The target is the UPF0340 protein SN16_07195, from Staphylococcaceae: MNEEFARLKNDLDVLIEQLEASDFFKEGEDLLIGCSTSEVMGHHIGKESSMEVAELIFDAFHQAAERNRLNIMFQGCEHINRAVTMEYDVARAHKYPPVSVVPHRSAGGSLSEYAYHHLSRPVVVEHAAADRGVDIGQTLIGMHLHHVAVPFRVEQKTVGKANVTLAYSRPKLIGGPRANY

The starting design is a 93-residue minibinder: GEEEKREYLEKLRELYKKAVEKVVDENGKPNLDAWYKYSNKMVYLYKEVGGLEEAHEIADKIKEKFRKKDLSVEEAKEFLKEVAKKIKEKIEQ

Backbone model:
Amino acid sequence: MNEEFARLKNDLDVLIEQLEASDFFKEGEDLLIGCSTSEVMGHHIGKESSMEVAELIFDAFHQAAERNRLNIMFQGCEHINRAVTMEYDVARAHKYPPVSVVPHRSAGGSLSEYAYHHLSRPVVVEHAAADRGVDIGQTLIGMHLHHVAVPFRVEQKTVGKANVTLAYSRPKLIGGPRANY
Amino acid sequence: GEEEKREYLEKLRELYKKAVEKVVDENGKPNLDAWYKYSNKMVYLYKEVGGLEEAHEIADKIKEKFRKKDLSVEEAKEFLKEVAKKIKEKIEQ
């Protein structure tokens, strides 16, 4: 188990290094993380392993977000309608009304549960419109990305067994040379 | 009760020991990522034992110090020691 976690940590470190070396992280922007710990480790992962994976992922992105002055957000699983956990001040700045839910590993996902307990002033909101997204394990983070979401690519394509997809948001293209009415 | 206090004191001792171990890298220099990680885990423990406002104040200091990136090994360890002492006092009151 420690050897597997060392490989996961290396995958995360390489991914974050590539993101930091690119234009992906921009100061002041919102970063949404979606992660399926079962996809990272395989579908029959035990409760303690699920939370240990959540801890690794939270620590990596929490540190990266602070280094790059980002507003970090964590998507919950479908059992809480993929509601998003973030710091109170982030929700307030966007005027996102908090809701009365506490993510649980069985009904919010392990990453959201871990984040809720380890953020300073956690809140959960129903919907967010983030500027950047990291999706580890095909969690459909696109529903919380500011329209229009555009794929972003780096060399590191996985974290453990989970595929990584990345996206940034750009303004809509209205009335340009490709527009036909 | 007393059993709950013993459990929290053990959590604090284990967390503090690990934090102090990890904040020095292989070259004897400060590991600021580890310091940030473990300092925030101590903030969470502080909240658990009822020190919500104190935890928020410490969390703000953690962010400030992490952004400055000029924390020595000695300063990192002293910060952890001071936070651990405050948490212990909260547990025991």

The site on the target has two parts. One is a polar helical face carrying E55, D59, H62, Q63, E66 and R67, with R69 in the loop beyond. The other comprises the helical Y114, H117 and H118 and the loop from L119 to R121. The binder meets them with its second and third helices. Every structure and binding outcome here is computed, and none is measured.

## Variant 1: positions 47, 66 and 67

The binder receives K47->R, F66->K and R67->K. Its K47 hydrogen-bonds to the backbone of target L119 and S120, its F66 lies against target E66 and R67, and its R67 forms a salt bridge with target E66. Predicted binding is far weaker. No reliable complex emerges, and the three mutations cannot be judged separately.

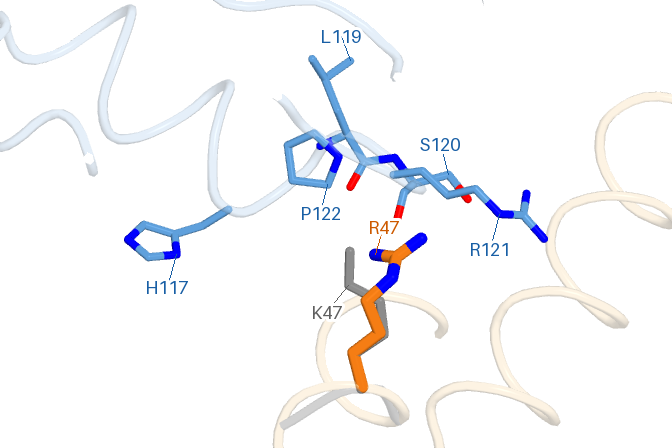
K47->R overlaid on the earlier pose near target L119 and S120, with the old side chain gray, the new one orange and target residues blue. The close-ups each come from a single predicted structure, whose polar contacts are dashed; the text follows the consensus of the predictions, so the two can differ.

## Variant 2: positions 33, 37 and 47

D33->N and K37->R accompany K47->R. Binder D33 touches target Q63 and pairs with target R67, K37 pairs with target D59, and K47 holds the loop backbone. The variant is a poorer predicted binder, with an uncertain placement. Arginine preserves lysine's charge but has a broader tip, which may fit badly at either position.

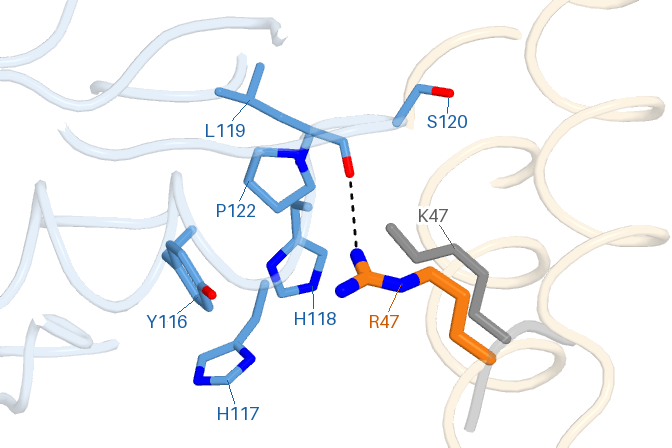
K47->R beside target H118, L119 and S120.

## Variant 3: position 56

H56->F changes a binder ring that rests on target R121. Predicted binding is about the same. Phenylalanine rests there too, suggesting that either flat ring serves. The starting design stays.

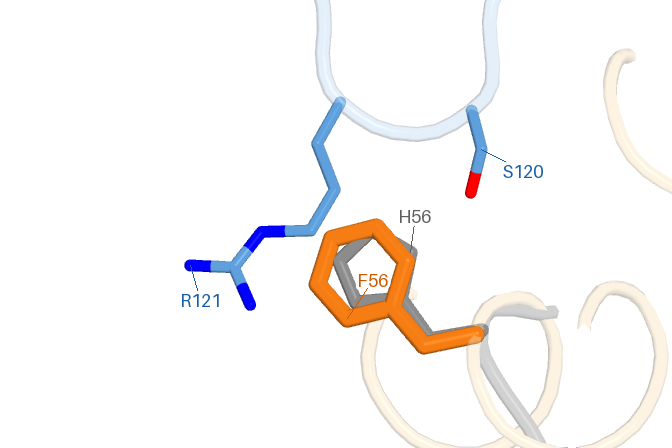
H56->F with target S120 and R121.

## Variant 4: position 67

R67->E reverses the charge of the binder residue that pairs with target E66 and sits near target R69. The variant is predicted to bind far more weakly and has no dependable pose. Repulsion from E66 is plausible, as is the loss of arginine's particular shape.

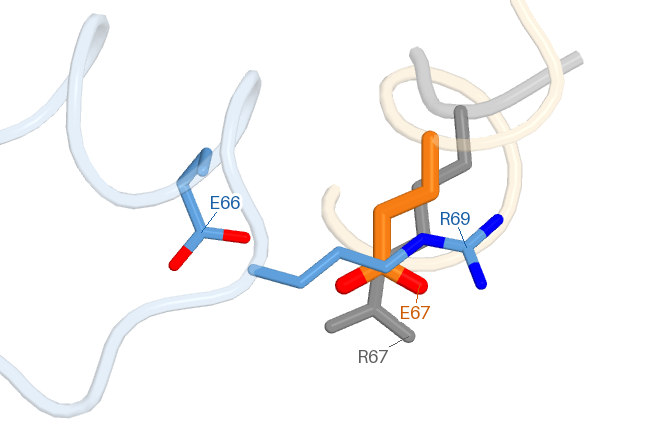
R67->E with target E66 and R69.

## Variant 5: position 33

D33->N alone neutralizes the binder's partner for target R67. Predicted binding is essentially unchanged, and the mutation is not kept. Asparagine retains the contacts with target Q63 and trades the salt bridge for a hydrogen bond, so the charge seems dispensable. This also casts suspicion on the arginines of variant 2.

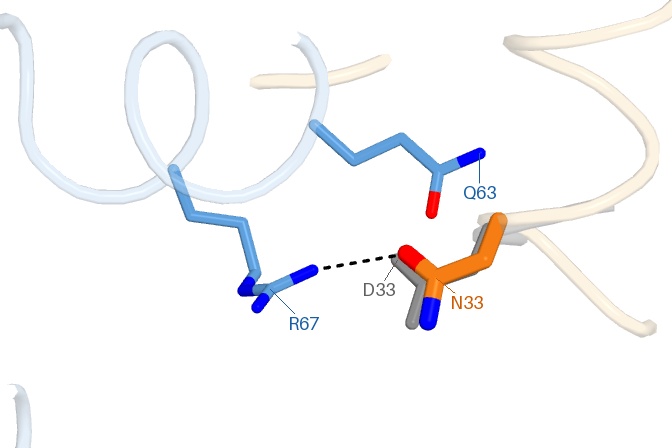
D33->N with target Q63 and R67.

## Variant 6: position 66

F66->V replaces the binder ring lying against target E66 and R67. This is a much poorer predicted binder, with no trustworthy pose. Charged side chains offer carbon-rich stems for packing, and valine, short and branched near the backbone, probably cannot reach them.

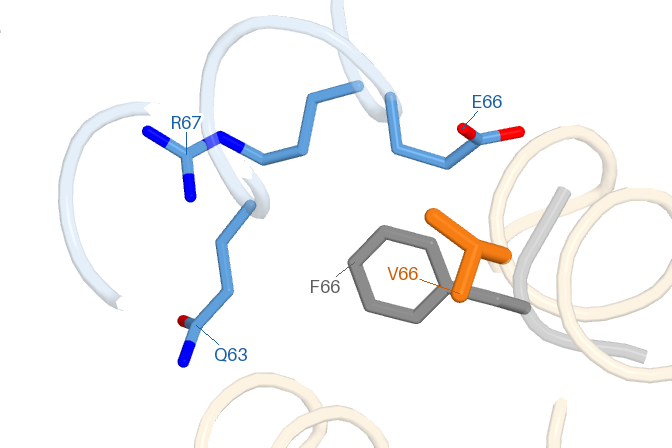
F66->V with target Q63, E66 and R67.

## Variant 7: positions 33, 36 and 63

The mutations are D33->P, Y36->R and K63->E. Binder D33 engages target Q63 and R67, Y36 covers target H62, Q63 and E66, and K63 leans on target E66. Predicted binding is much weaker, and the pose is unresolved. Proline could disturb the helix, arginine could pack badly, or glutamate could repel E66.

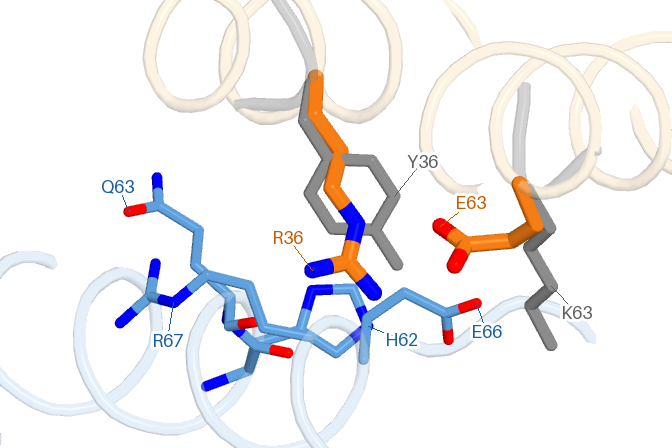
Y36->R and K63->E overlaid on the earlier pose near target H62, Q63 and E66.

## Variant 8: positions 44, 63 and 66

Y44->L, K63->Q and F66->W come together. Binder Y44 contacts target H117 and H118, while K63 and F66 both meet target E66. The design is predicted to bind much more weakly. Without a credible complex, crowding by tryptophan and loss of lysine's charge remain only possibilities.

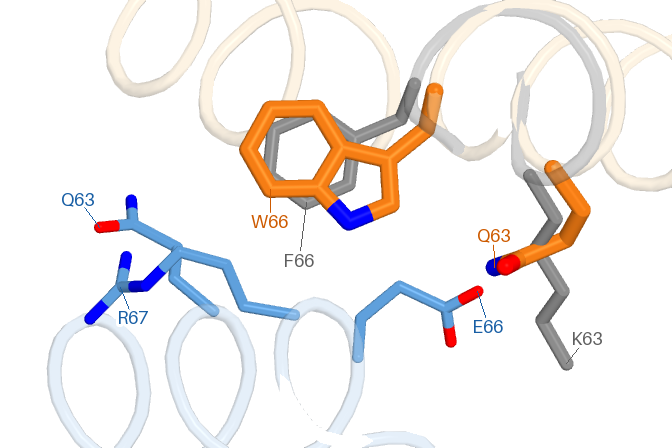
F66->W and K63->Q overlaid on the earlier pose near target E66 and R67.

## Variant 9: positions 41, 60 and 66

This variant carries K41->F, D60->E and F66->L. Binder K41 pairs with target E55 and hydrogen-bonds to target Y114, D60 only grazes target R121, and F66 lies on target E66 and R67. It is a far poorer predicted binder and cannot be placed reliably. Phenylalanine can replace neither of K41's polar bonds, although the other mutations may share the cost.

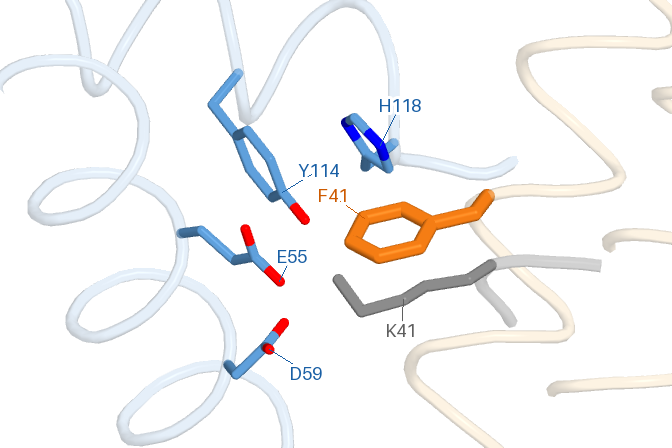
K41->F with target E55, D59 and Y114.

## Variant 10: position 67

R67->K alone keeps the binder's positive charge opposite target E66. Predicted binding is far weaker, with no settled pose. Charge is apparently insufficient: arginine's reach or its flat, hydrogen-bonding guanidinium group may matter. This mutation could by itself account for variant 1.

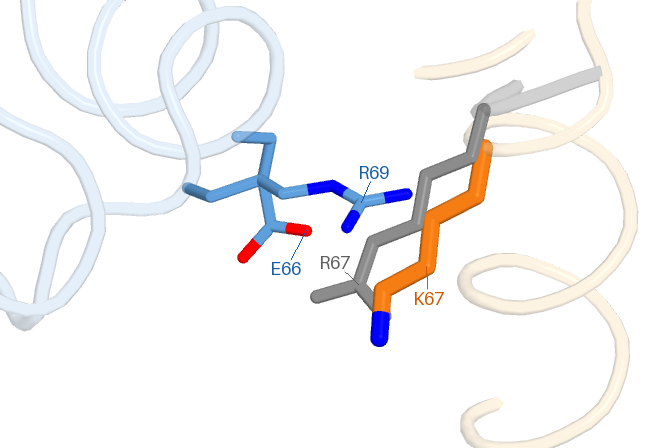
R67->K with target E66 and R69.

## Variant 11: positions 41, 44 and 63

K41->N, Y44->N and K63->I alter the binder's contacts with target E55 and Y114, H117 and H118, and E66, respectively. The variant is predicted to bind more weakly, and its placement is uncertain. Three long side chains shorten and two positive charges vanish opposite acidic residues, any of which could contribute.

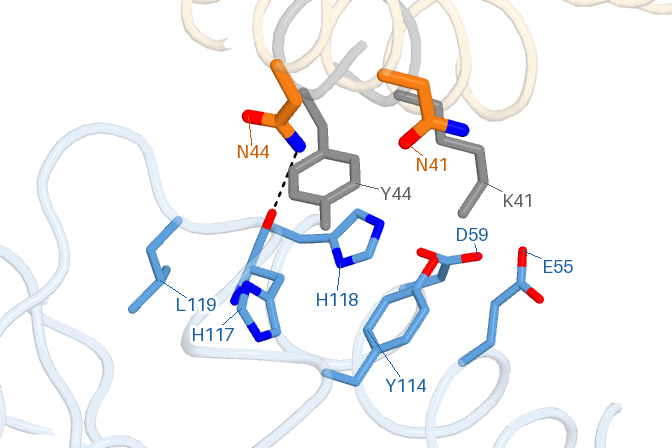
Y44->N and K41->N near target E55, Y114, H117 and H118.

## Variant 12: position 44

Y44->M replaces the binder ring that contacts target H117 and H118. The result is a better predicted binder and becomes the best design so far. Methionine touches only H118, so added contact does not explain the gain. Its flexible chain may settle more comfortably against the histidine.

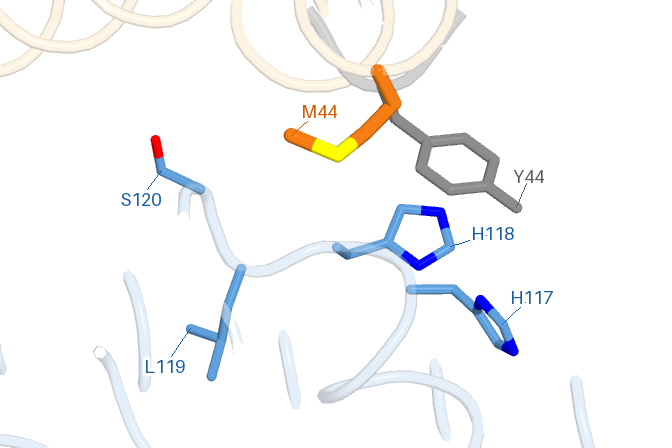
Y44->M with target H117 and H118.

## Variant 13: positions 37, 66 and 67

K37->R, F66->I and R67->Q are added to the M44 design. There, binder K37 pairs with target E55 and D59, F66 rests on target E66 and R67, and binder R67 meets target E66 and R69. Predicted binding is much weaker, with no convincing complex. No mutation is isolated, but isoleucine branches as valine does, and glutamine again removes the guanidinium group.

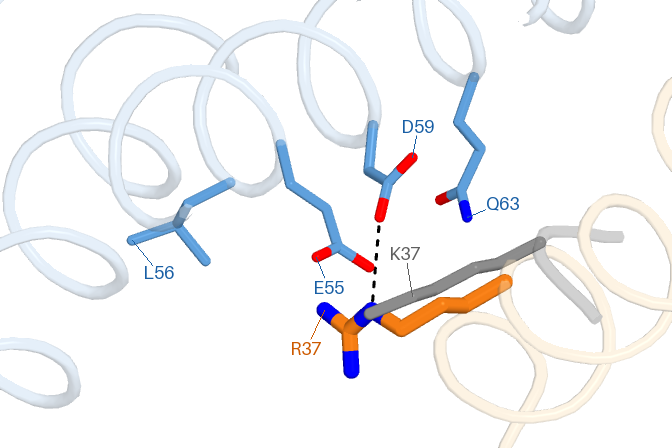
K37->R with target E55, D59 and Q63.

## Variant 14: position 66

F66->M alone changes the binder residue covering target E66 and R67. The variant is predicted to bind more tightly and is now the best design so far. Methionine keeps both contacts, and binder K69 gains a hydrogen bond to the backbone of target R67. A long, unbranched, nonpolar chain may follow the target's side chains more closely than a rigid ring or a shorter branched group.

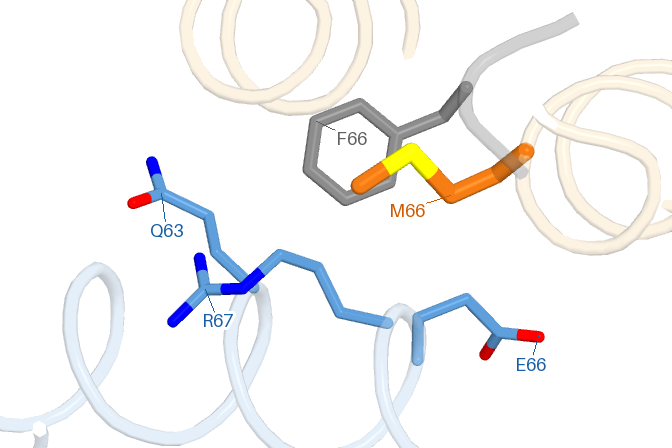
F66->M with target Q63, E66 and R67.

## Variant 15: position 67

R67->K is made with M44 and M66 present. The binder's arginine here packs against target E66 and R69, pairs with E66 and shares a backbone hydrogen bond with R69. The variant is a far poorer predicted binder. Lysine keeps only the backbone bond. Binder K63 loses its packing on target E66, M66 loses target R67, and binder K69 comes near the like-charged target R69. The arginine may therefore help seat its neighbors.

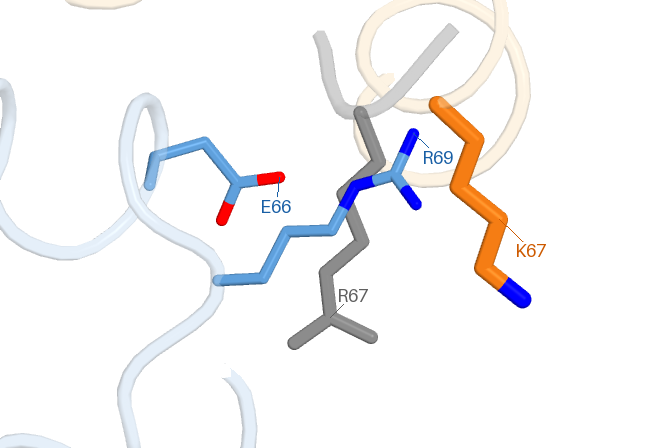
R67->K beside target E66 and R69.

## Variant 16: positions 33, 36 and 37

D33->S, Y36->I and K37->I alter the binder's second helix. D33 pairs with target R67 and touches Q63, Y36 packs on target Q63 and hydrogen-bonds to H62 and E66, and K37 pairs with target D59. Predicted binding is stronger, and all three join the best design so far.

S33 hydrogen-bonds to target Q63 and R67, I36 packs on target Q63, E66 and R67, and I37 on target D59 and Q63. Binder N40 now meets target H62 and the H118 backbone, and K41 picks up target D59, while binder R67 loses its salt bridge to target E66. Smaller side chains may let the helix sit closer, though no single mutation can be credited.

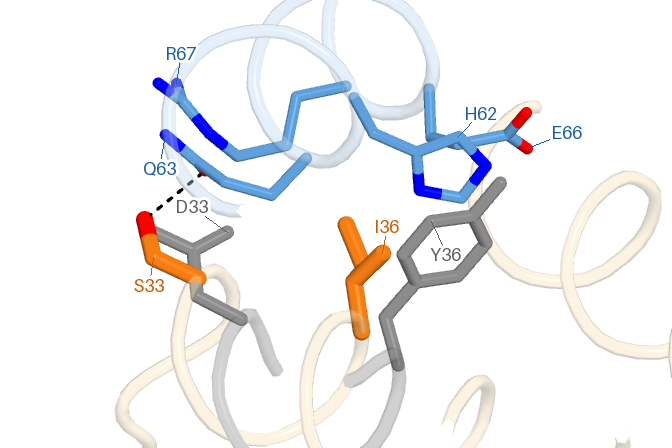
Y36->I and D33->S with target H62, Q63, E66 and R67.

## Variant 17: position 63

K63->L changes the binder lysine that now forms a salt bridge with target E66. The variant is predicted to bind far more weakly and lacks a reliable pose. Leucine probably leaves E66 without a charged partner, consistent with the weaker predictions for every variant that replaces K63.

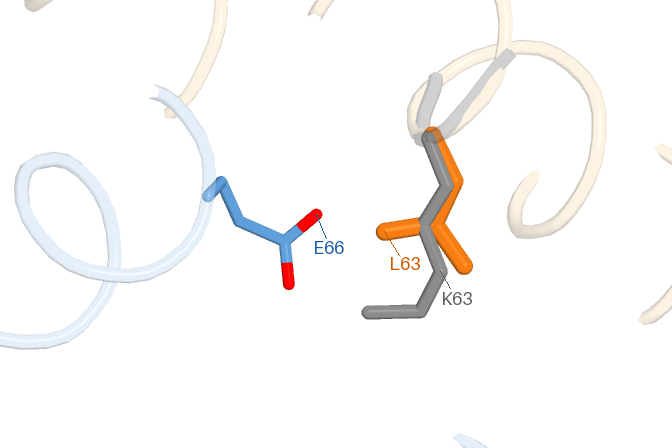
K63->L overlaid on the earlier pose beside target E66.

## What the target favors

The best design overall is variant 16, which carries D33->S, Y36->I, K37->I, Y44->M and F66->M. It is a far better predicted binder than the start, with a confidently modelled interface: GEEEKREYLEKLRELYKKAVEKVVDENGKPNLSAWIIYSNKMVMLYKEVGGLEEAHEIADKIKEKMRKKDLSVEEAKEFLKEVAKKIKEKIEQ

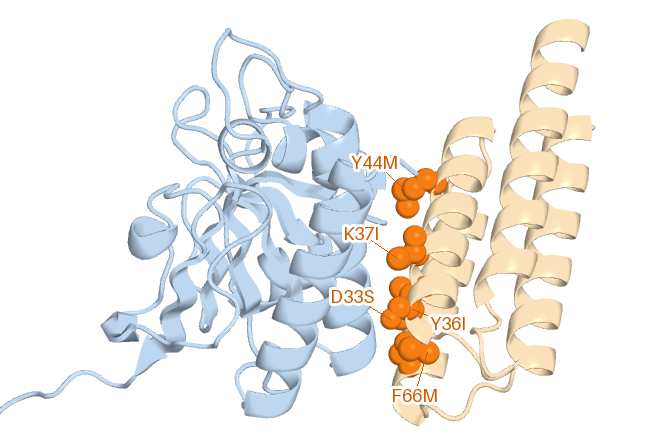
The final complex, with the target pale blue, the binder pale orange and the side chains that differ from the start as orange spheres.

The predictions favor nonpolar packing on this polar surface, flanked by lysines. Flexible methionine suits binder position 44, against target H118, and position 66, against target E66 and R67. Serine at 33 and isoleucines at 36 and 37 are favored as a group around target Q63. Binder K63 pairs with target E66, and K41 with target E55 and D59, while K47 holds the backbone of target L119 and S120, although K41 and K47 are never changed alone. Binder position 56, on target R121, accepts histidine or phenylalanine.

The predictions disfavor leucine at binder position 63, valine at 66, and lysine or glutamate at 67. Arginine is the safest choice at 67, though it loses its salt bridge in the final model and is not retested there. Arginine at 37 or 47, and lysine, tryptophan, leucine or isoleucine at 66, appear only in combinations predicted to bind more weakly, so the case against them is less certain.